Biochemist: The target is SarZ, a helix-turn-helix transcriptional regulator from Aerococcaceae.

Its sequence is: MNKIKEVESLKAYIGLKRTTNRIEADTRKLIAKYKLNMNEFAILEFLLHKGPATMQVLKEGILAANTSITYIVDKLCEKNYIVREFDSKDRRIINVSLTEQGRELISELFPIHAEQLTEAFEHISLEEMGQLRHLLKKINGISSNF

The starting minibinder, 74 residues long, is: MSRAERFLRRFRRFMRRWLRAFNKAKREGNEEKLKKLTSIMIAFYRALFALEDDSLDDLEAILDRAIAALERVI

Structure prediction before any mutation:
């Protein structure tokens, strides 16, 4: 009984990994046209999603565990897509936000990226997408009260 | 055509209309229109991802607002 669940869990993990790799390959091709790597795109997308954030919040929210958040932020600042500002009340806190150039870039990228994702899931019905999203939430966490 | 499929058609049309307007504003150097279009897209994106439940009523309301905002700019 537990061995069946164990085998199905391994198969599910392999499937998740393959699907993620396929989608990310398409994303890398898209963002490379804008001279971005996945780590830089992740920060831009996070800031688009959540608005301005502290360096600590970015560090906790970004999936790229093996890369320094400071290095990625430096690269995006050099490209003038984000800006760092010391917090007015506590100068030990650094706030990060999109510049106007960064806002324009990610706003242009979003519709193109959304169309790629729509195509990536074209064989999945909207009902199946809802089921998938529900299952992923269960795997990754508990109810919305967390 | 289901309600959900109709929403997706409207969603894709909005995205394409927005992108055409954005590209036109870029070619014309119209910084004021670029700023307005950018604000529309960011507000739309944030509203979509702030939903706790993905009801079609809420999704349609968000899209309706974005389309109305785009119509006022173009």
């Amino acid at each position: 009984m537990n061995k069946i669940k164990e085998v199905e869990s391994l198969k599910a993990y392999i499937g998740l990994k393959r699907t993620t790799n396929r989608i990310e390959a398409d994303t890398r091709k898209l963002i490379a046209k804008y001279k971005l790597n996945m780590n830089e795109f992740a920060i831009l997308e996070f800031l688009l999603h959540k608005g301005p954030a502290t360096m600590q919040v970015l560090k906790e929210g970004i999936l790229a565990a093996n890369t320094s958040i400071t290095y990625i932020v430096d690269k995006l600042c050099e490209k003038n897509y984000i800006v760092r500002e010391f917090d007015s009340k506590d100068r030990r806190i650094i706030n990060v936000s999109l510049t106007e150039q960064g806002r324009e870039l990610i706003s242009e990228l979003f519709p193109i990226h959304a169309e790629q994702l729509t195509e990536a899931f074209e064989h999945i019905s909207l009902e199946e997408m809802g089921q998938l999203r529900h299952l992923l939430k269960k795997i990754n966490g508990i109810s919305s009260n967390f | 055509m289901s309600r959900a499929e109709r929403f997706l058609r409207r969603f894709r049309r909005f995205m394409r209309r927005w992108l055409r307007a954005f590209n036109k504003a870029k070619r014309e150097g119209n910084e004021e229109k670029l700023k307005k279009l950018t604000s529309i897209m960011i507000a739309f994106y944030r509203a979509l991802f702030a939903l706790e439940d993905d009801s079609l009523d809420d999704l349609e309301a968000i899209l309706d607002r974005a389309i109305a905002a785009l119509e006022r700019v173009i």

What site does it face?

Structural biologist: A mostly helical surface. Target L48, F110 and P111 offer nonpolar contacts, while target E100, R103, E104, E108 and E115 supply charge. The binder approaches with the first two of its three helices. All structures here are computer models, and every effect on binding is calculated from them rather than measured.

Biochemist: Round 1 is N23H, in helix 1, where the asparagine only grazes target E108. What happens?

Structural biologist: Computed binding goes up, and this becomes the working design. H23 hydrogen-bonds to target E108, suggesting that the ring places a donor better for that carboxylate.

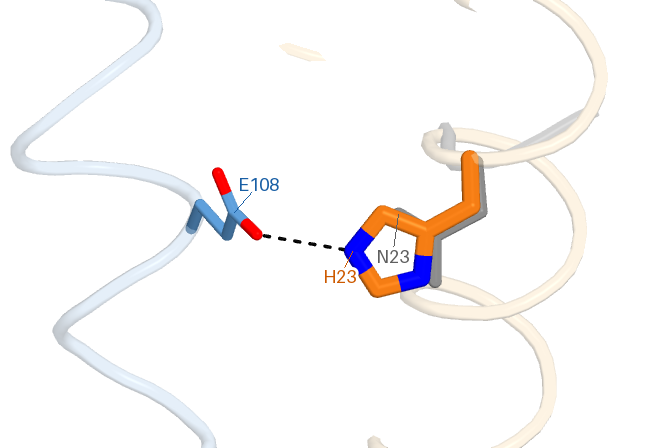
N23H beside target E108, with the old side chain gray, the new one orange and target residues blue. The close-ups each come from a single predicted structure, whose polar contacts are dashed; the text follows the consensus of the predictions, so the two can differ.

Biochemist: Round 2 is S2T+T38A+L48Q+L70F. Binder T38 rests against target R103, binder L48 brushes target F110, and the other two lack steady contacts.

Structural biologist: The calculation disfavors the set, so it is dropped. A38 touches target E104, with a backbone hydrogen bond to target S107, while the other new residues make no lasting contact. Binder M15 and M41 both leave target F110, so poorer nonpolar packing may be responsible.

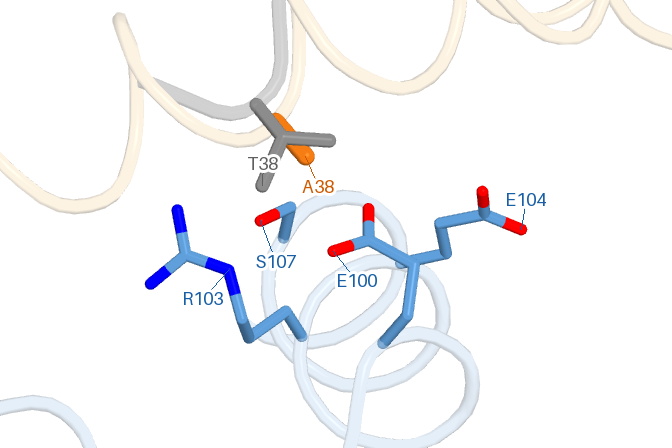
T38A among target E100, R103, E104 and S107.

Biochemist: Round 3 is M15R+Y45R+R46I+L56F. M15 lies on target F110 and P111, and Y45 on target L48, H49 and F110. R46 hydrogen-bonds to the backbone of target L48, and L56 skims target L126.

Structural biologist: Computed binding falls sharply, and the working design stands. The variant cannot be placed reliably, so its contacts are unknown. Putting two arginines against a largely nonpolar patch is a plausible cause.

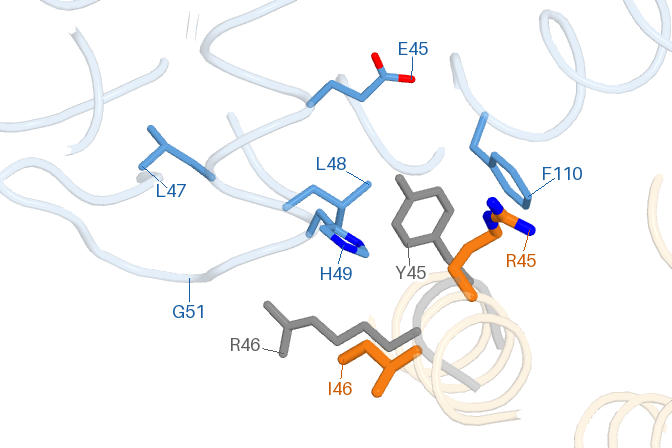
Y45R+R46I overlaid on the working design's pose, with target E45, L47, L48, H49, G51 and F110.

Biochemist: What about round 4, E31R+L70F? E31 sits near target E104, while L70 has no steady partner on the target.

Structural biologist: The pair is favored, and both join the working design. R31 forms a salt bridge with target E104, and F70 still makes no steady contact. Turning repulsion into attraction probably explains the gain, though neither substitution is tested alone.

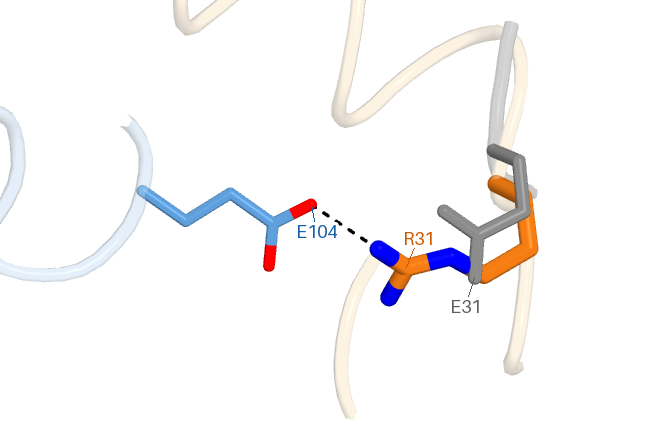
E31R beside target E104.

Biochemist: Round 5 is F22H+I42D. F22 lies against target E104 and E108, and I42 against target L48 and R103.

Structural biologist: It is strongly disfavored and discarded. H22 keeps only target E108. D42 gains a salt bridge to target R103 but also presses a carboxylate against target L48. Shielding that charge from water may cost more than the bridge repays, though F22H could share the blame.

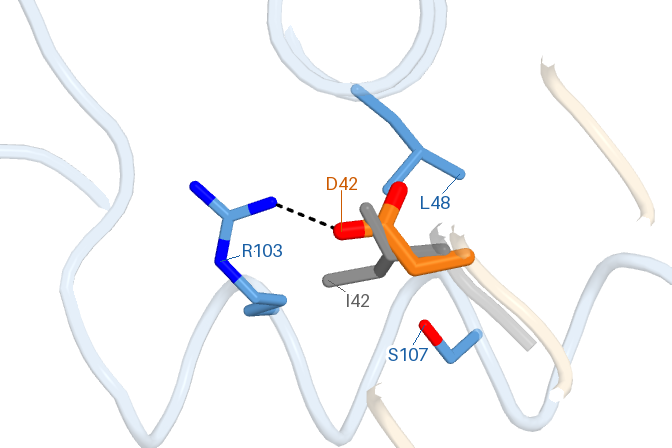
I42D with target L48, R103 and S107.

Biochemist: Round 6 is F11R+S39D. F11 has no regular contact, and S39 just reaches target R103.

Structural biologist: Computed binding is about level, so neither is kept. R11 forms a salt bridge with target E115, and D39 with target R103. Meanwhile, some packing against target F110, P111 and I112 disappears, perhaps cancelling any benefit.

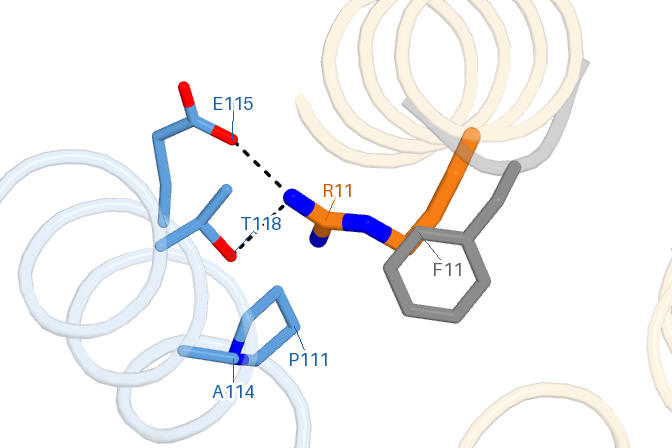
F11R with target P111, A114, E115 and T118.

Biochemist: Round 7 takes T38A alone, replacing the threonine that leans on target R103.

Structural biologist: Computed binding goes down, and the substitution is set aside. A38 only grazes target R103, E104 and S107. In this background, the smaller side chain seems to give up useful packing.

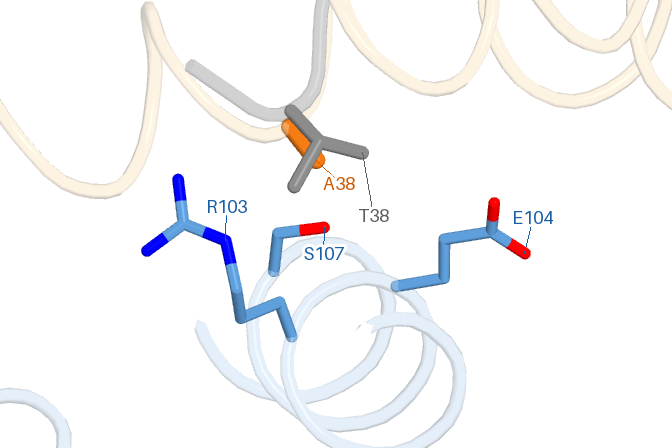
T38A with target R103, E104 and S107.

Biochemist: Round 8 is M15K+H23R+R31E+T38S. M15 covers target F110 and P111, H23 hydrogen-bonds to target E108, R31 pairs with target E104, and T38 meets target R103.

Structural biologist: The calculation disfavors it, leaving the working design unchanged. K15 and R23 form salt bridges with target E115 and E108 respectively, but E31 has no steady partner and S38 makes only glancing contacts. The lost packing and lost bridge presumably outweigh the new pairs.

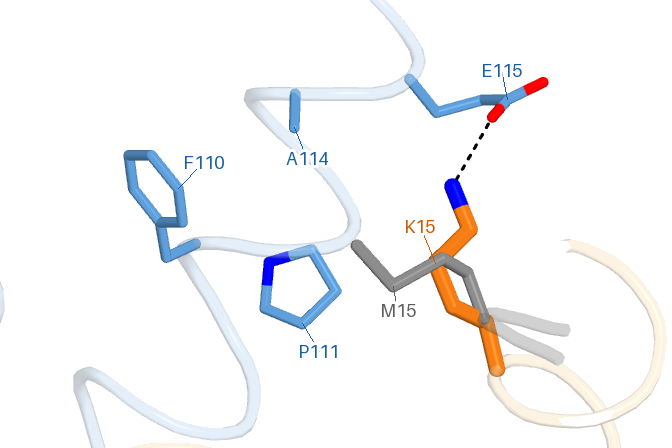
M15K with target F110, P111, A114 and E115.

Biochemist: Round 9 is F11R+W18Y+T38A+F49A. F11 lacks a steady contact, W18 spans target S107, E108 and P111, T38 meets target R103, and F49 touches target H49 and F110.

Structural biologist: Computed binding goes up, and all four enter the working design. Y18 sits against target S107 and P111 and hydrogen-bonds to the serine's backbone. R11 has no steady partner, A38 touches lightly, and A49 retains target H49. Elsewhere, binder I42 reaches target I106, and binder Y45 hydrogen-bonds to the backbone of target F110. Smaller side chains may let the helices settle differently. No single substitution can take the credit, and T38A was disfavored alone, so context appears to matter.

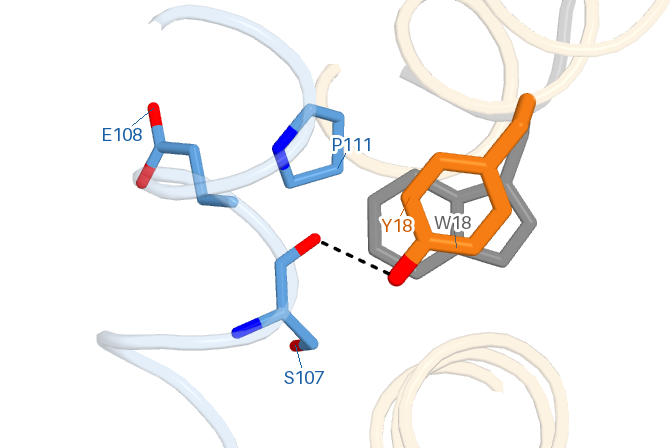
W18Y with target S107, E108 and P111.

Biochemist: Round 10 is F22R, replacing the ring that lies across target E104 and E108. How does it fare?

Structural biologist: It is disfavored, so F22 stays. R22 makes a salt bridge with target E108 and hydrogen-bonds to target S107 and the backbone of target E104. However, binder H23 loses its hold on E108. The arginine may displace a useful neighbor while sacrificing the ring's packing.

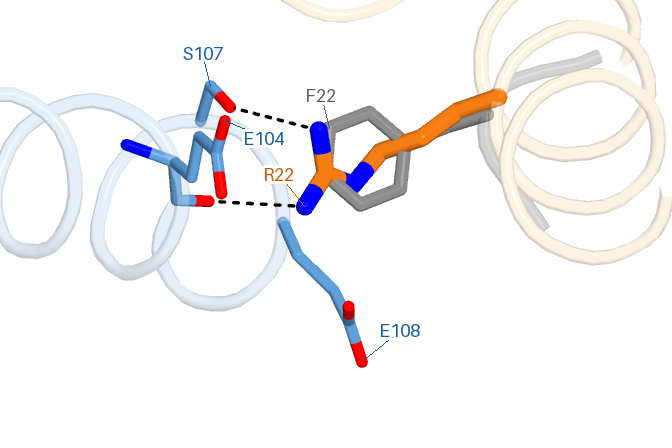
F22R with target E104, S107 and E108.

Biochemist: Round 11 is R12F+R31K+A49S+D54Q. R12, R31 and D54 form salt bridges with target E115, E104 and R133 respectively. R12 also touches target T118, and A49 touches target H49.

Structural biologist: The calculation shows little difference, and none is adopted. All three bridges vanish, but F12 keeps target T118 and S49 adds a hydrogen bond to target H49. Either those bridges contribute little, or the new contacts compensate.

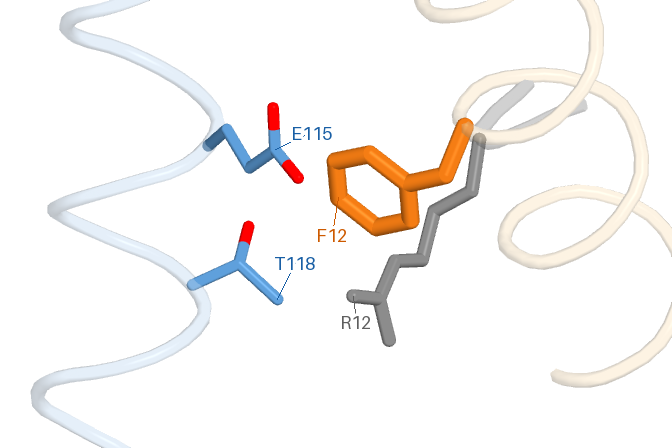
R12F with target E115 and T118.

Biochemist: Round 12 is K26L+K35M+I42R+Y45Q. K26 pairs with target E108, and K35 with target E100. I42 nestles among target L48, R103 and I106, while Y45 engages target L48, F110 and P111.

Structural biologist: Computed binding drops steeply, and the set is rejected. No trustworthy arrangement emerges, so there are no new contacts to read. I suspect the loss of nonpolar packing at binder positions 42 and 45, worsened by placing an arginine near target R103.

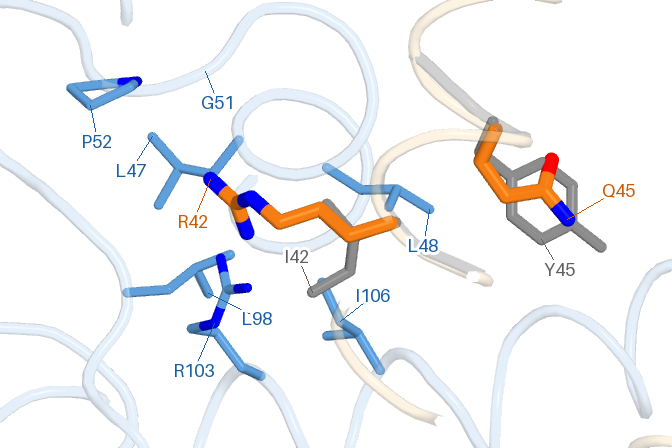
Y45Q+I42R overlaid on the working design's pose, with target L47, L48, G51, P52, L98, R103 and I106.

Biochemist: Round 13, K35E, reverses the charge of the lysine paired with target E100.

Structural biologist: Computed binding hardly moves, and K35 remains. E35 now sits near the like charge of target E100 without an evident penalty. Water may screen this pair, making its charges relatively unimportant.

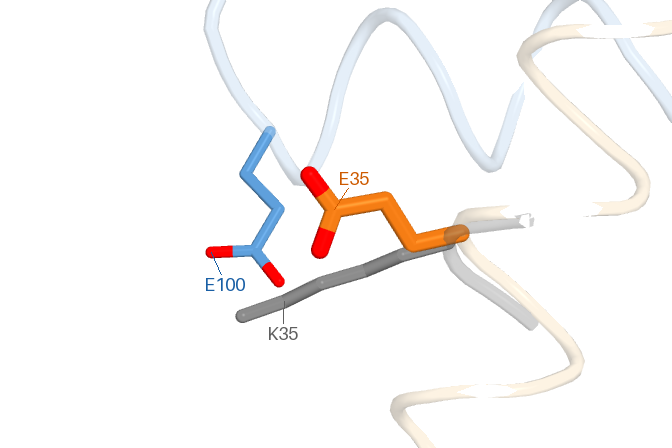
K35E beside target E100.

Biochemist: Round 14 is Y18G. The tyrosine contacts target S107 and P111, including that backbone hydrogen bond.

Structural biologist: The calculation disfavors it, so Y18 is retained. Glycine makes no steady contact, and binder L19 and M41 lose some packing too. The tyrosine probably supports this whole patch, and glycine may also loosen the helix.

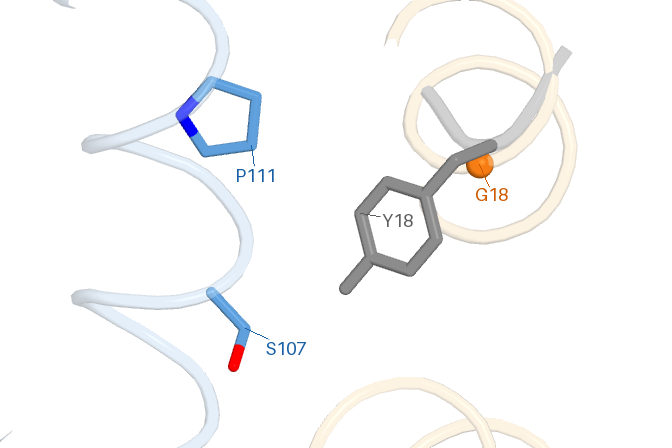
Y18G with target S107 and P111.

Biochemist: And round 15, R11H, where the arginine has no lasting target contact?

Structural biologist: The prediction is essentially unchanged, and R11 stays. H11 finds no steady partner either, consistent with a tolerant position at the edge of the interface.

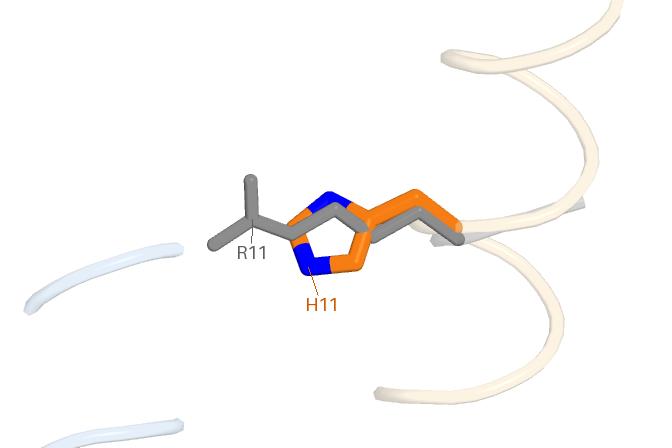
R11H, with no target residue near enough to be drawn.

Biochemist: Round 16 is E5Y+A38L. E5 brushes target L126, and A38 lightly touches target R103 and S107.

Structural biologist: The pair is heavily disfavored and is not kept. Y5 has no steady contact. L38 presses against target R103 and E104, while binder I42 loses target I106. Leucine's bulk may wedge the helices apart, although its effect is not separated from that of E5Y.

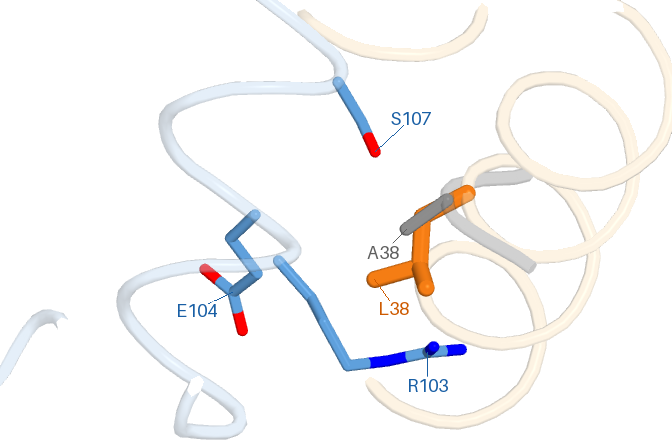
A38L with target R103, E104 and S107.

Biochemist: Round 17 is E5A+L8K+L34V+A49I. L8 rests on target L126, which E5 only skims. L34 grazes target E104, and A49 meets target H49.

Structural biologist: Computed binding goes down, so the working design holds. V34 and I49 lie against target E104 and H49 respectively, but A5 and K8 lack steady contacts. Losing the leucine pairing at target L126 may matter, as may packing lost at target I106, S107 and T118.

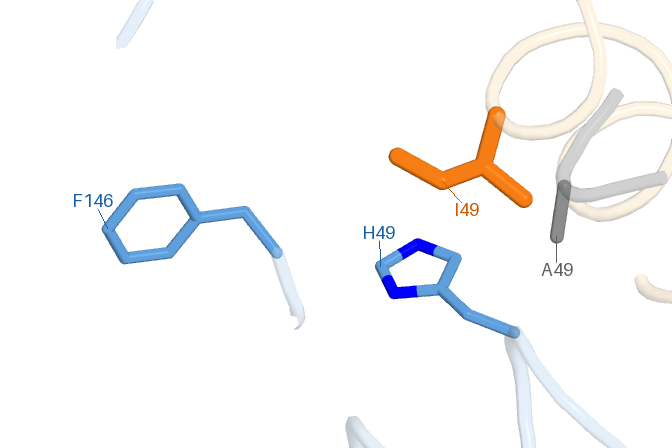
A49I with target H49 and F146.

Biochemist: Round 18 is A4M, at an alanine that just reaches target L126.

Structural biologist: Computed binding stays about the same, and A4 is kept. M4 makes no steady contact, so its extra length apparently goes unused.

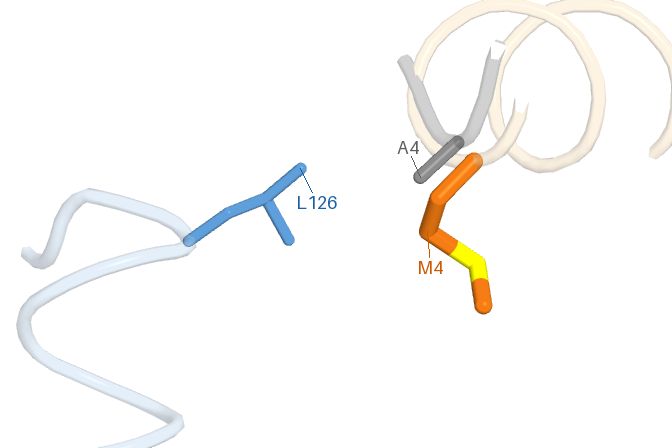
A4M near target L126.

Biochemist: Which design comes out best overall?

Structural biologist: The working design from round 9, carrying F11R+W18Y+N23H+E31R+T38A+F49A+L70F. The calculation favors it by a wide margin over the start, and its interface is predicted with confidence.

Its sequence is: MSRAERFLRRRRRFMRRYLRAFHKAKREGNREKLKKLASIMIAFYRALAALEDDSLDDLEAILDRAIAAFERVI

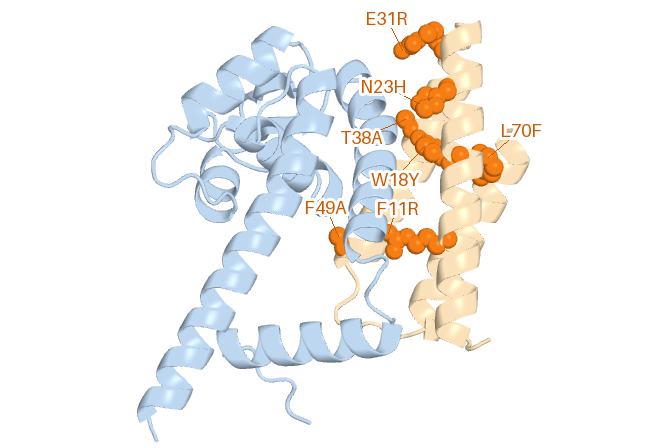
The whole final complex, with the target pale blue, the binder pale orange and side chains that differ from the start as orange spheres.

Biochemist: So what does this target want from a binder?

Structural biologist: The predictions favor a nonpolar center on helix 2: aliphatic I42 against target L48, R103 and I106, and aromatic Y45 against target L48, F110 and P111. Every variant putting a charged or strongly polar residue at either position is heavily disfavored, though always alongside other substitutions.

On helix 1, they favor tyrosine at 18 against target S107 and P111, phenylalanine at 22 across target E104 and E108, and histidine at 23 hydrogen-bonding to target E108. Less directly, they support arginine at binder position 31, facing target E104, and leucine at 8, facing target L126. Binder position 38 seems to suit a small residue, with alanine favored only together with its round 9 partners.

The calculations argue against glycine at 18, arginine at 22, and probably bulk at 38 or positive charge at 15. Binder positions 4, 11 and 35 tolerate the changes tried. Above all, they favor keeping close packing over trading it for extra salt bridges.